Q: An arginine flanked by aspartates stands out on a largely acidic, helical patch of a blue light sensor protein from Brevundimonas.

The target's sequence is: MPRLHRVLYESTATGSTDSLLNVATILGQSQRNNSQTNLTGALVAHRGRFIQVIEGPAEAIDALLDRLRVDPRHKDLRVIDRALVEQRSFDSWSMASARVTPEVEPLLDRIVDRLDTSVAETVEALRAATA

The starting nanobody's is: QVQLVESGGGLVRTGGSLRLSCAASGSLSSINIMKWYRQAPGLQREWIATIFSKDGIIYASSVEGRFTGSRENEETVYLYLNNLEPEDTAVYYCEVFDRGKRRSYWGQGTQVTVSS

Predicted complex (target, then binder):
């Protein structure tokens, strides 16, 4: 059984966040024949920043991160946390162009402002926002 | 000037239950988030639950299914601790983040001790 990793990262959009689907390298390229890579997670865009959780085998995550680091649609990619986990928090890949609800928006404000918000709370907030 | 007071802690046996309360006094906006944390001896403070201004609640995986949060109003939340284990022994803290004022306030904590 491959070990399951979870990465939380943030980055800064270089243009309109309406081009979230143009981060297709996160979804489309990683999803090609994806039963073998089996990445799950969520991406949200808030106030010009991207916040993303990625779950899966370490090699698949590393390949995706390598592609993300060179994608011109964002910059300043910063991995906030990387951990081994026993179970997935997400059942599928969810695009953050799915709407951020008014309830979670204040928590996303704190994350973007780099105020005291734990990694666990961030992951659960993203899960709630995509459910 | 917002003050938070936690209450409801105490000594309980394994498998027992407690209800914690957190009450804010002072001027809070109607858009705020109240959160529960705990800190066991020798460990870092651990986030437990976030109770949003409406009905939304999220929980840390370590307590999901055993702990239940609820919100009475903008100034008062509860945390129901069920099926308690010795590992739940900690000081439990409440925080409010007032979105309108962009400020956080903390309580002094309430001790929960779970005996074997």
């Amino acid at each position: 059984m491959p070990r399951l990793h979870r990465v939380l990262y943030e980055s800064t959009a270089t243009g309109s966040t309406d081009s979230l689907l143009n981060v297709a390298t996160i979804l489309g390229q990683s999803q090609r024949n994806n039963s073998q890579t089996n990445l799950t997670g969520a991406l949200v865009a808030h106030r010009g920043r991207f916040i993303q959780v990625i779950e899966g085998p370490a090699e698949a995550i590393d390949a995706l991160l390598d592609r993300l680091r060179v994608d011109p649609r964002h910059k300043d990619l910063r991995v906030i946390d990387r951990a081994l986990v026993e179970q997935r928090s997400f059942d599928s890949w969810s695009m953050a162009s799915a709407r951020v609800t008014p309830e979670v928006e204040p928590l996303l404000d704190r994350i973007v402002d780099r105020l005291d918000t734990s990694v666990a709370e961030t992951v659960e907030a993203l899960r709630a926002a995509t459910a | 000037q917002v003050q938070l007071v936690e209450s409801g802690g105490g000594l309980v046996r394994t498998g027992g239950s407690l209800r914690l309360s957190c009450a804010a006094s002072g001027s809070l906006s109607s858009i705020n988030i109240m959160k529960w944390y705990r800190q066991a001896p020798g460990l870092q403070r651990e986030w437990i639950a976030t109770i949003f201004s409406k009905d939304g609640i999220i929980y840390a995986s370590s307590v999901e299914g055993r702990f239940t949060g609820s919100r009475e109003n903008e100034e008062t939340v509860y945390l129901y601790l069920n099926n308690l284990e010795p590992e739940d022994t900690a000081v439990y803290y409440c925080e409010v983040f007032d979105r309108g004022k962009r400020r956080s306030y903390w309580g002094q904590g309430t001790q929960v001790t779970v005996s074997s």

How should I read its mutants?

A: Structures and outcomes alike come from prediction, with no binding measured. Numbering is sequential along each chain, following no antibody scheme, so that arginine is target Arg110. All mutations are in the binder.

Q: In CDR2, Ile58 rests against target Glu124. What does I58T do?

A: It underperforms the start badly in silico, with no reliable pose. Smaller, polar threonine probably covers the glutamate's carbon stem less well.

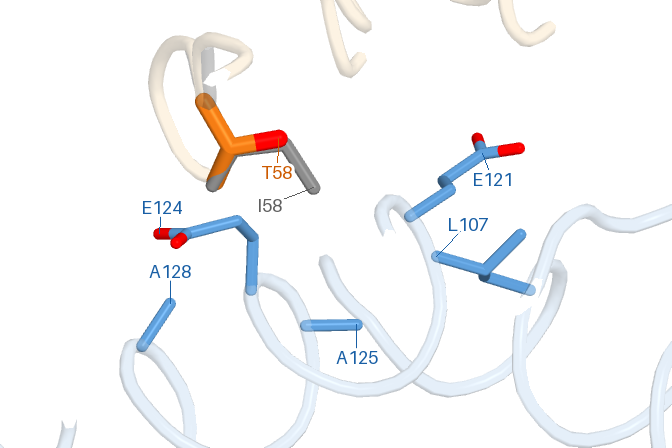
I58T overlaid on the earlier pose, with the old side chain gray, the new orange, and target residues including Glu124 and Ala125 blue. Here and below, any dashes link polar atoms that lie close in one sampled model; only those that persist from model to model count as bonds in the text.

Q: What about G56H with S104E? Gly56 in CDR2 has a backbone hydrogen bond with target Glu103, and Ser104 in CDR3 grazes target Arg110.

A: In silico, the pair greatly underperforms the start and has no convincing placement. Histidine may crowd the loop, or the acidic surface may repel glutamate; the effects are not separated.

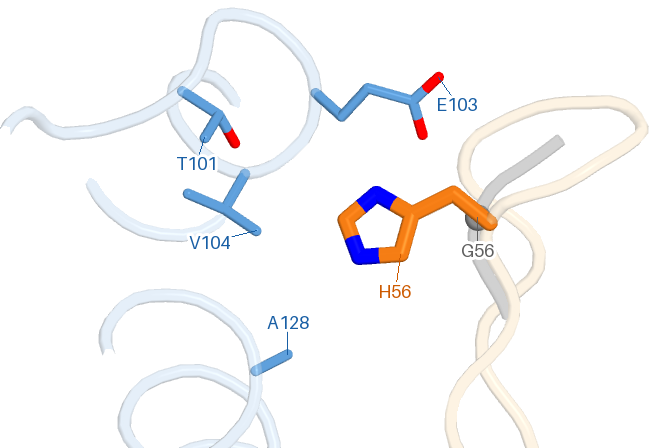
G56H overlaid on the earlier pose, near target Thr101 and Glu103.

Q: And F52Y with D55N, in CDR2? Phe52 lies against target Glu103, Val104 and Leu107, while Asp55 has a backbone hydrogen bond with Glu103.

A: This mutant far outperforms the start in silico and becomes the best design so far. Tyr52 keeps that packing, and Asn55 has no stable contact. Binder Ser53 gains a hydrogen bond to target Glu103, and binder Lys35 one to target Asp116's backbone. Binder Ile33 trades target Leu107 for Arg110, while binder Arg99 loses its salt bridge to target Glu105. Removing a negative charge near Glu103 plausibly helps, but neither mutation can be credited alone.

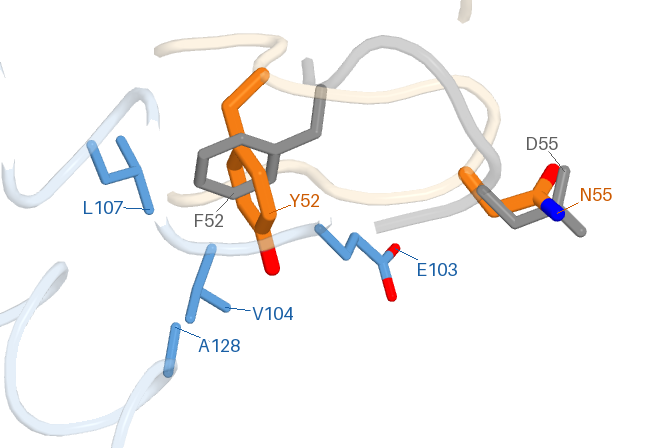
F52Y and D55N with target Glu103, Val104 and Leu107.

Q: Ile57 in CDR2 has no lasting target contact. What happens with I57P?

A: It outperforms the best design so far in silico, and is carried forward with F52Y and D55N. Pro57 also lacks a lasting contact, so it may act by stiffening the loop. Binder Ser53 gains a backbone hydrogen bond with target Glu103, and binder Trp47 reaches target Ser118. Binder Ile33 leaves target Pro106 and Arg110 for Glu103, and the bond to target Asp116 disappears.

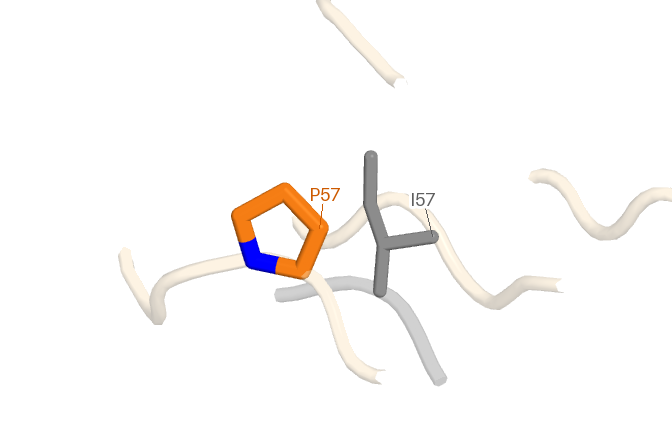
I57P, with no target residue close enough to draw.

Q: Phe97 in CDR3 leans on target Arg110 and Leu115. How does F97Y fare?

A: It falls far below the best design so far in silico, leaving the pose uncertain. The added hydroxyl may be costly to bury beside the leucine.

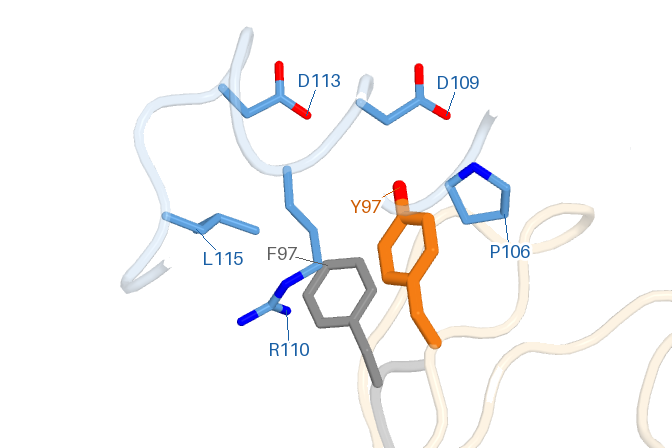
F97Y with target Arg110, Asp113 and Leu115.

Q: What of N32D with T50Y? Asn32 in CDR1 brushes target Glu103, and Thr50 in CDR2 hydrogen-bonds to target Glu121.

A: Together they underperform heavily in silico, without a dependable pose. Charge repulsion at Glu103 or crowding at Glu121 could be responsible.

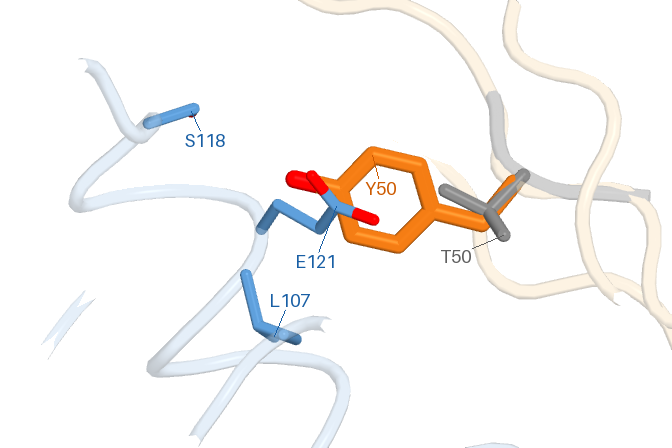
T50Y overlaid on the earlier pose, near target Leu107, Ser118 and Glu121.

Q: Arg102 in CDR3 forms a salt bridge with target Asp113. What does R102N do?

A: The mutant underperforms sharply in silico, and its docking is unresolved. Shorter, neutral asparagine presumably cannot replace the charge pairing.

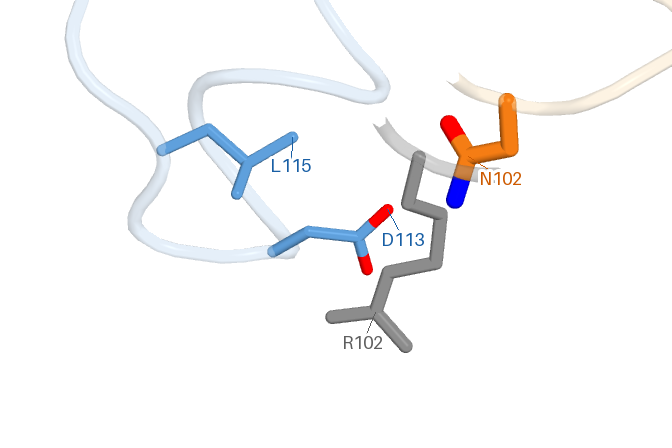
R102N with target Asp113 and Leu115.

Q: In the best design so far, Tyr52 packs against target Glu103. What about Y52D?

A: It underperforms by a wide margin in silico, with no clear pose. Aspartate removes the ring and likely repels the glutamate.

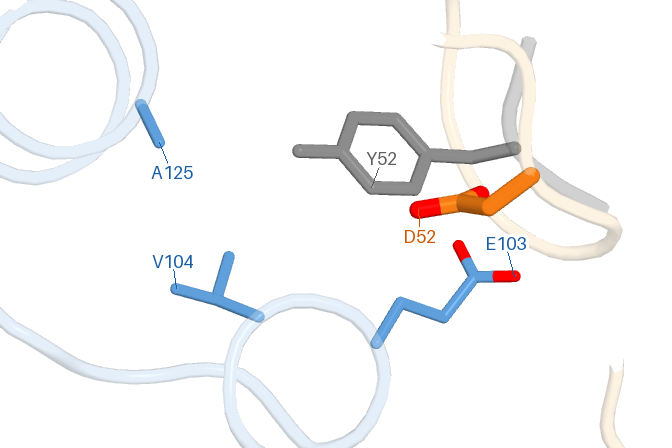
Y52D overlaid on the earlier pose, near target Glu103 and Val104.

Q: And Y52D with I58T, changing both that Glu103 contact and Ile58's packing against target Glu124 and Ala125?

A: This combination also greatly underperforms in silico and lacks a reliable pose. Each mutation fares poorly alone, and neither appears to compensate for the other.

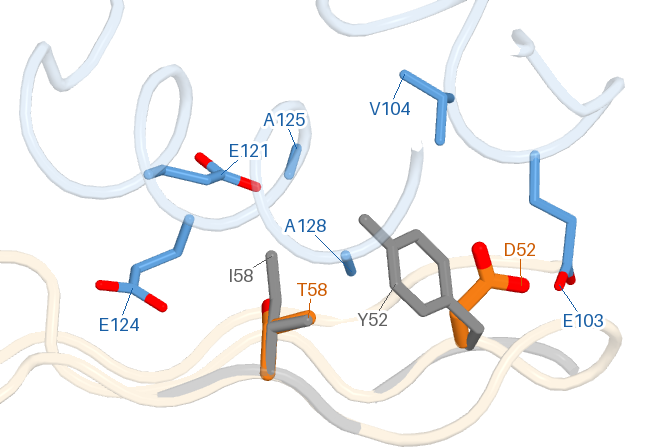
I58T and Y52D overlaid on the earlier pose, near target Glu103, Glu124 and Ala125.

Q: What about S53Y with N55H? Both old residues now have backbone hydrogen bonds with target Glu103; Asn55 also packs against it and hydrogen-bonds to target Thr101.

A: In silico, the mutant underperforms severely, with no trustworthy placement. Either ring might distort the turn around Glu103.

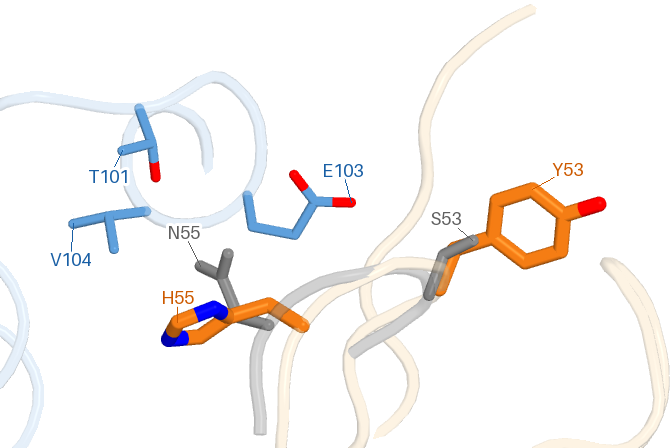
N55H and S53Y with target Thr101, Glu103 and Val104.

Q: What does T50Y do alone, replacing the threonine bonded to target Glu121?

A: It strongly underperforms in silico, losing a dependable pose even without N32D. Tyrosine's hydroxyl probably sits too far out to reproduce the bond.

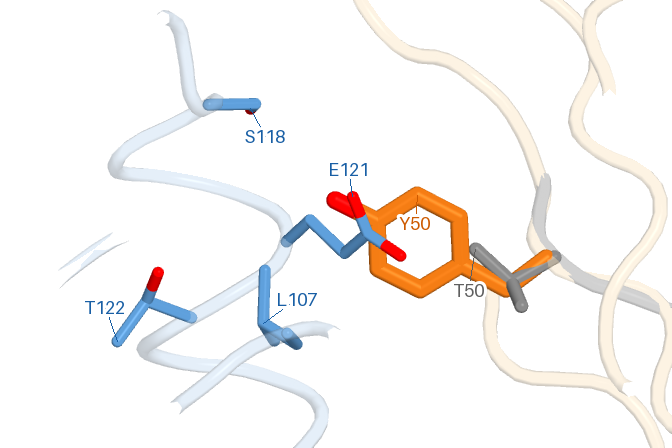
T50Y overlaid on the earlier pose, near target Glu121 and Thr122.

Q: And T50F, at that same contact?

A: Phenylalanine likewise underperforms badly in silico, with the pose unresolved. Both rings may simply be too bulky here.

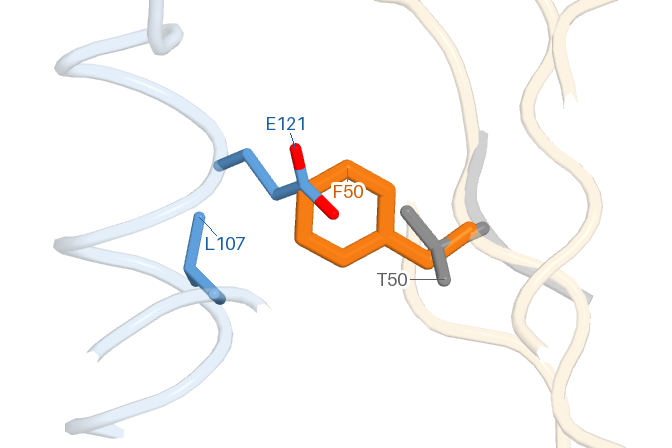
T50F overlaid on the earlier pose, near target Leu107 and Glu121.

Q: Binder Asn55 touches target Thr101 and Glu103. How does N55R fare?

A: It underperforms markedly in silico, giving no clear pose. Despite its complementary charge, arginine may be too long for the close hydrogen bonding there.

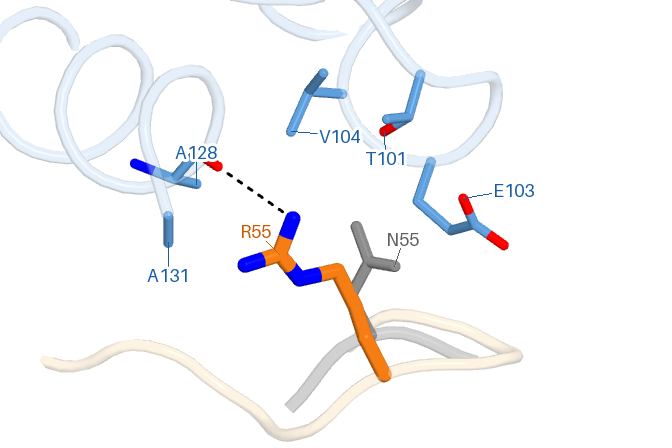
N55R with target Thr101, Glu103 and Val104.

Q: What of Y52L with F97Y, altering the rings against target Glu103 and against target Arg110 and Leu115, respectively?

A: The pair underperforms steeply in silico and has no convincing placement. F97Y does that alone, so leucine's own effect is unknown.

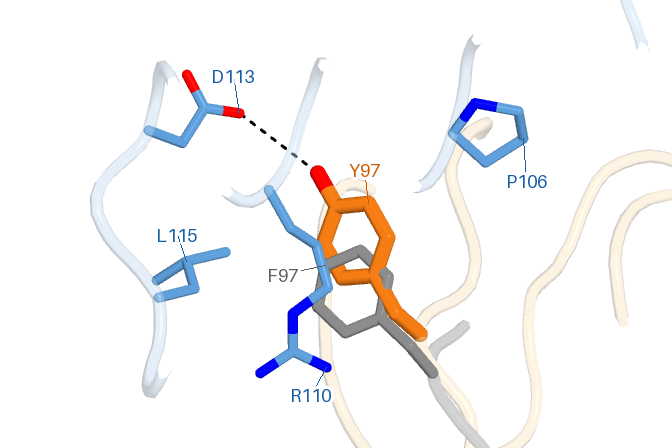
F97Y with target Pro106, Arg110 and Leu115.

Q: And Y52W with I58L, where the old residues meet target Glu103 and target Glu124 and Ala125, respectively?

A: In silico, this greatly underperforms, with uncertain docking. Both mutations preserve chemical character, which suggests that shape matters at one position or both.

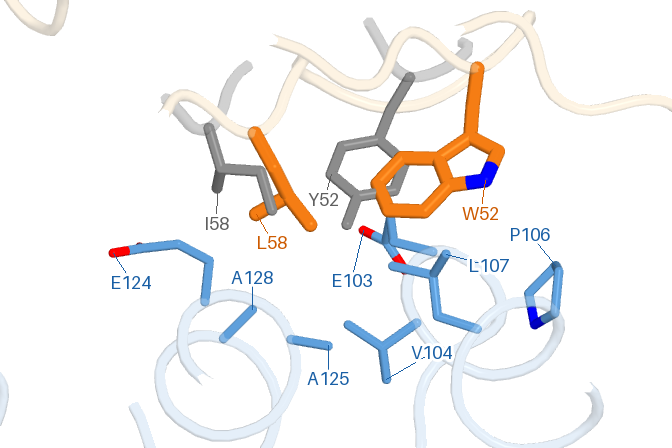
I58L and Y52W with target Glu103, Glu124 and Ala125.

Q: Binder Ser53 has a backbone hydrogen bond with target Glu103. What does S53G do?

A: It underperforms heavily in silico. A pose remains, but Gly53 has no stable contact, binder Lys54 and Ile33 let go of Glu103, and binder Trp47 leaves target Ser118. Binder Ile33 regains target Pro106 and Arg110, and binder Tyr52 regains target Leu107. Glycine's flexibility probably loosens the turn.

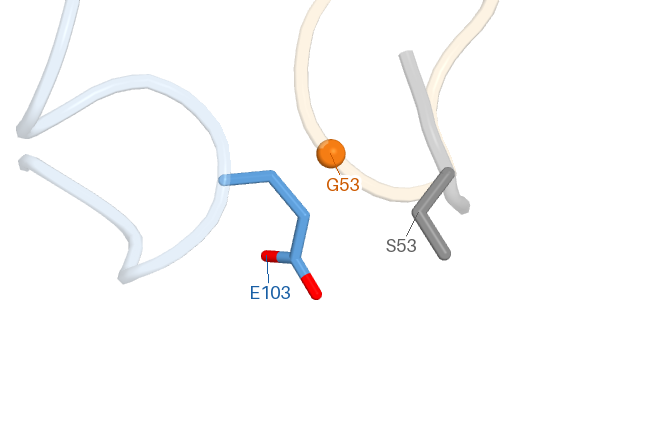
S53G with target Glu103.

Q: Ile33 in CDR1 and Tyr52 both lie against target Glu103. What about I33V with Y52N?

A: The mutant underperforms by a long way in silico, without a reliable pose. Both side chains shrink, so either could cost packing.

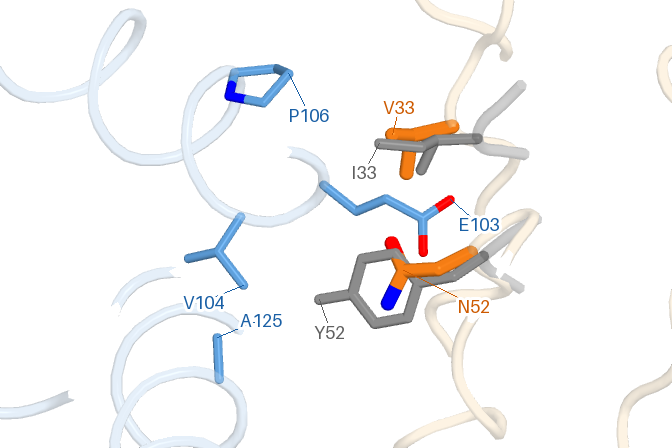
Y52N and I33V overlaid on the earlier pose, near target Glu103 and Pro106.

Q: And Y52G, removing the side chain that rests on target Glu103?

A: In silico, it underperforms drastically. The pose shifts and Gly52 only grazes Glu103. Binder Ile33 loses that glutamate, binder Trp47 loses target Ser118, and binder Lys35 moves away from the like charge of target Arg110. The ring seems to help orient the nanobody.

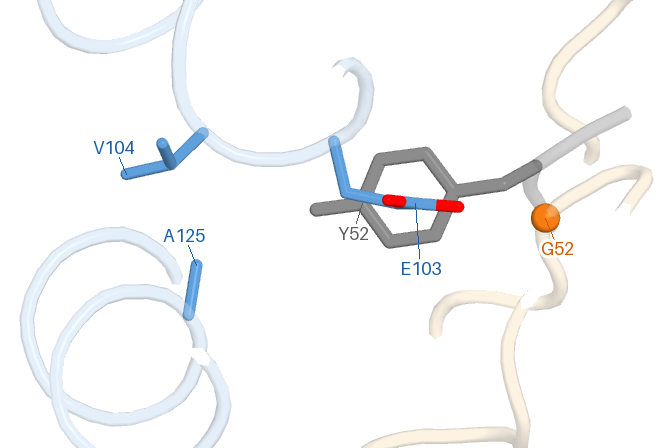
Y52G with target Glu103, Val104 and Ala125.

Q: Which design is best overall?

A: The one carrying F52Y, D55N and I57P, which far outperforms the start in silico and has a confidently predicted interface.

Its sequence is: QVQLVESGGGLVRTGGSLRLSCAASGSLSSINIMKWYRQAPGLQREWIATIYSKNGPIYASSVEGRFTGSRENEETVYLYLNNLEPEDTAVYYCEVFDRGKRRSYWGQGTQVTVSS

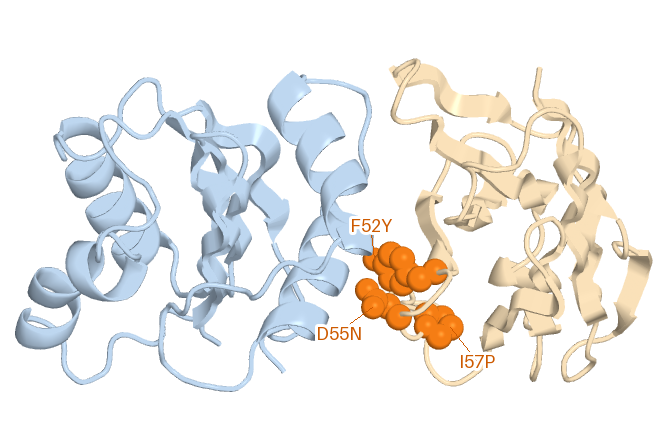
The final complex, with the target pale blue, the binder pale orange, and the side chains changed by F52Y, D55N and I57P as orange spheres.

Q: What does this target want from a binder?

A: The predictions favor a CDR2 turn fitted around target Glu103, with aromatic Tyr52, small Ser53, neutral Asn55 and a supporting Pro57. Nearby, they favor compact, polar Thr50 at target Glu121 and hydrophobic Ile58 against target Glu124 and Ala125. In CDR3, they favor nonpolar Phe97 against target Arg110 and Leu115, and positive Arg102 at target Asp113.

The modelled interface also includes packing by binder Trp47 and salt bridges from binder Lys35, Glu64, Glu95 and Arg99, though no mutant tests these.

The predictions argue against rings at binder position 50, aspartate or glycine at 52, glycine at 53, arginine at 55, threonine at 58, an added hydroxyl at 97 and neutral asparagine at 102. Even on this acidic surface, positive charge seems useful only where the side chain fits.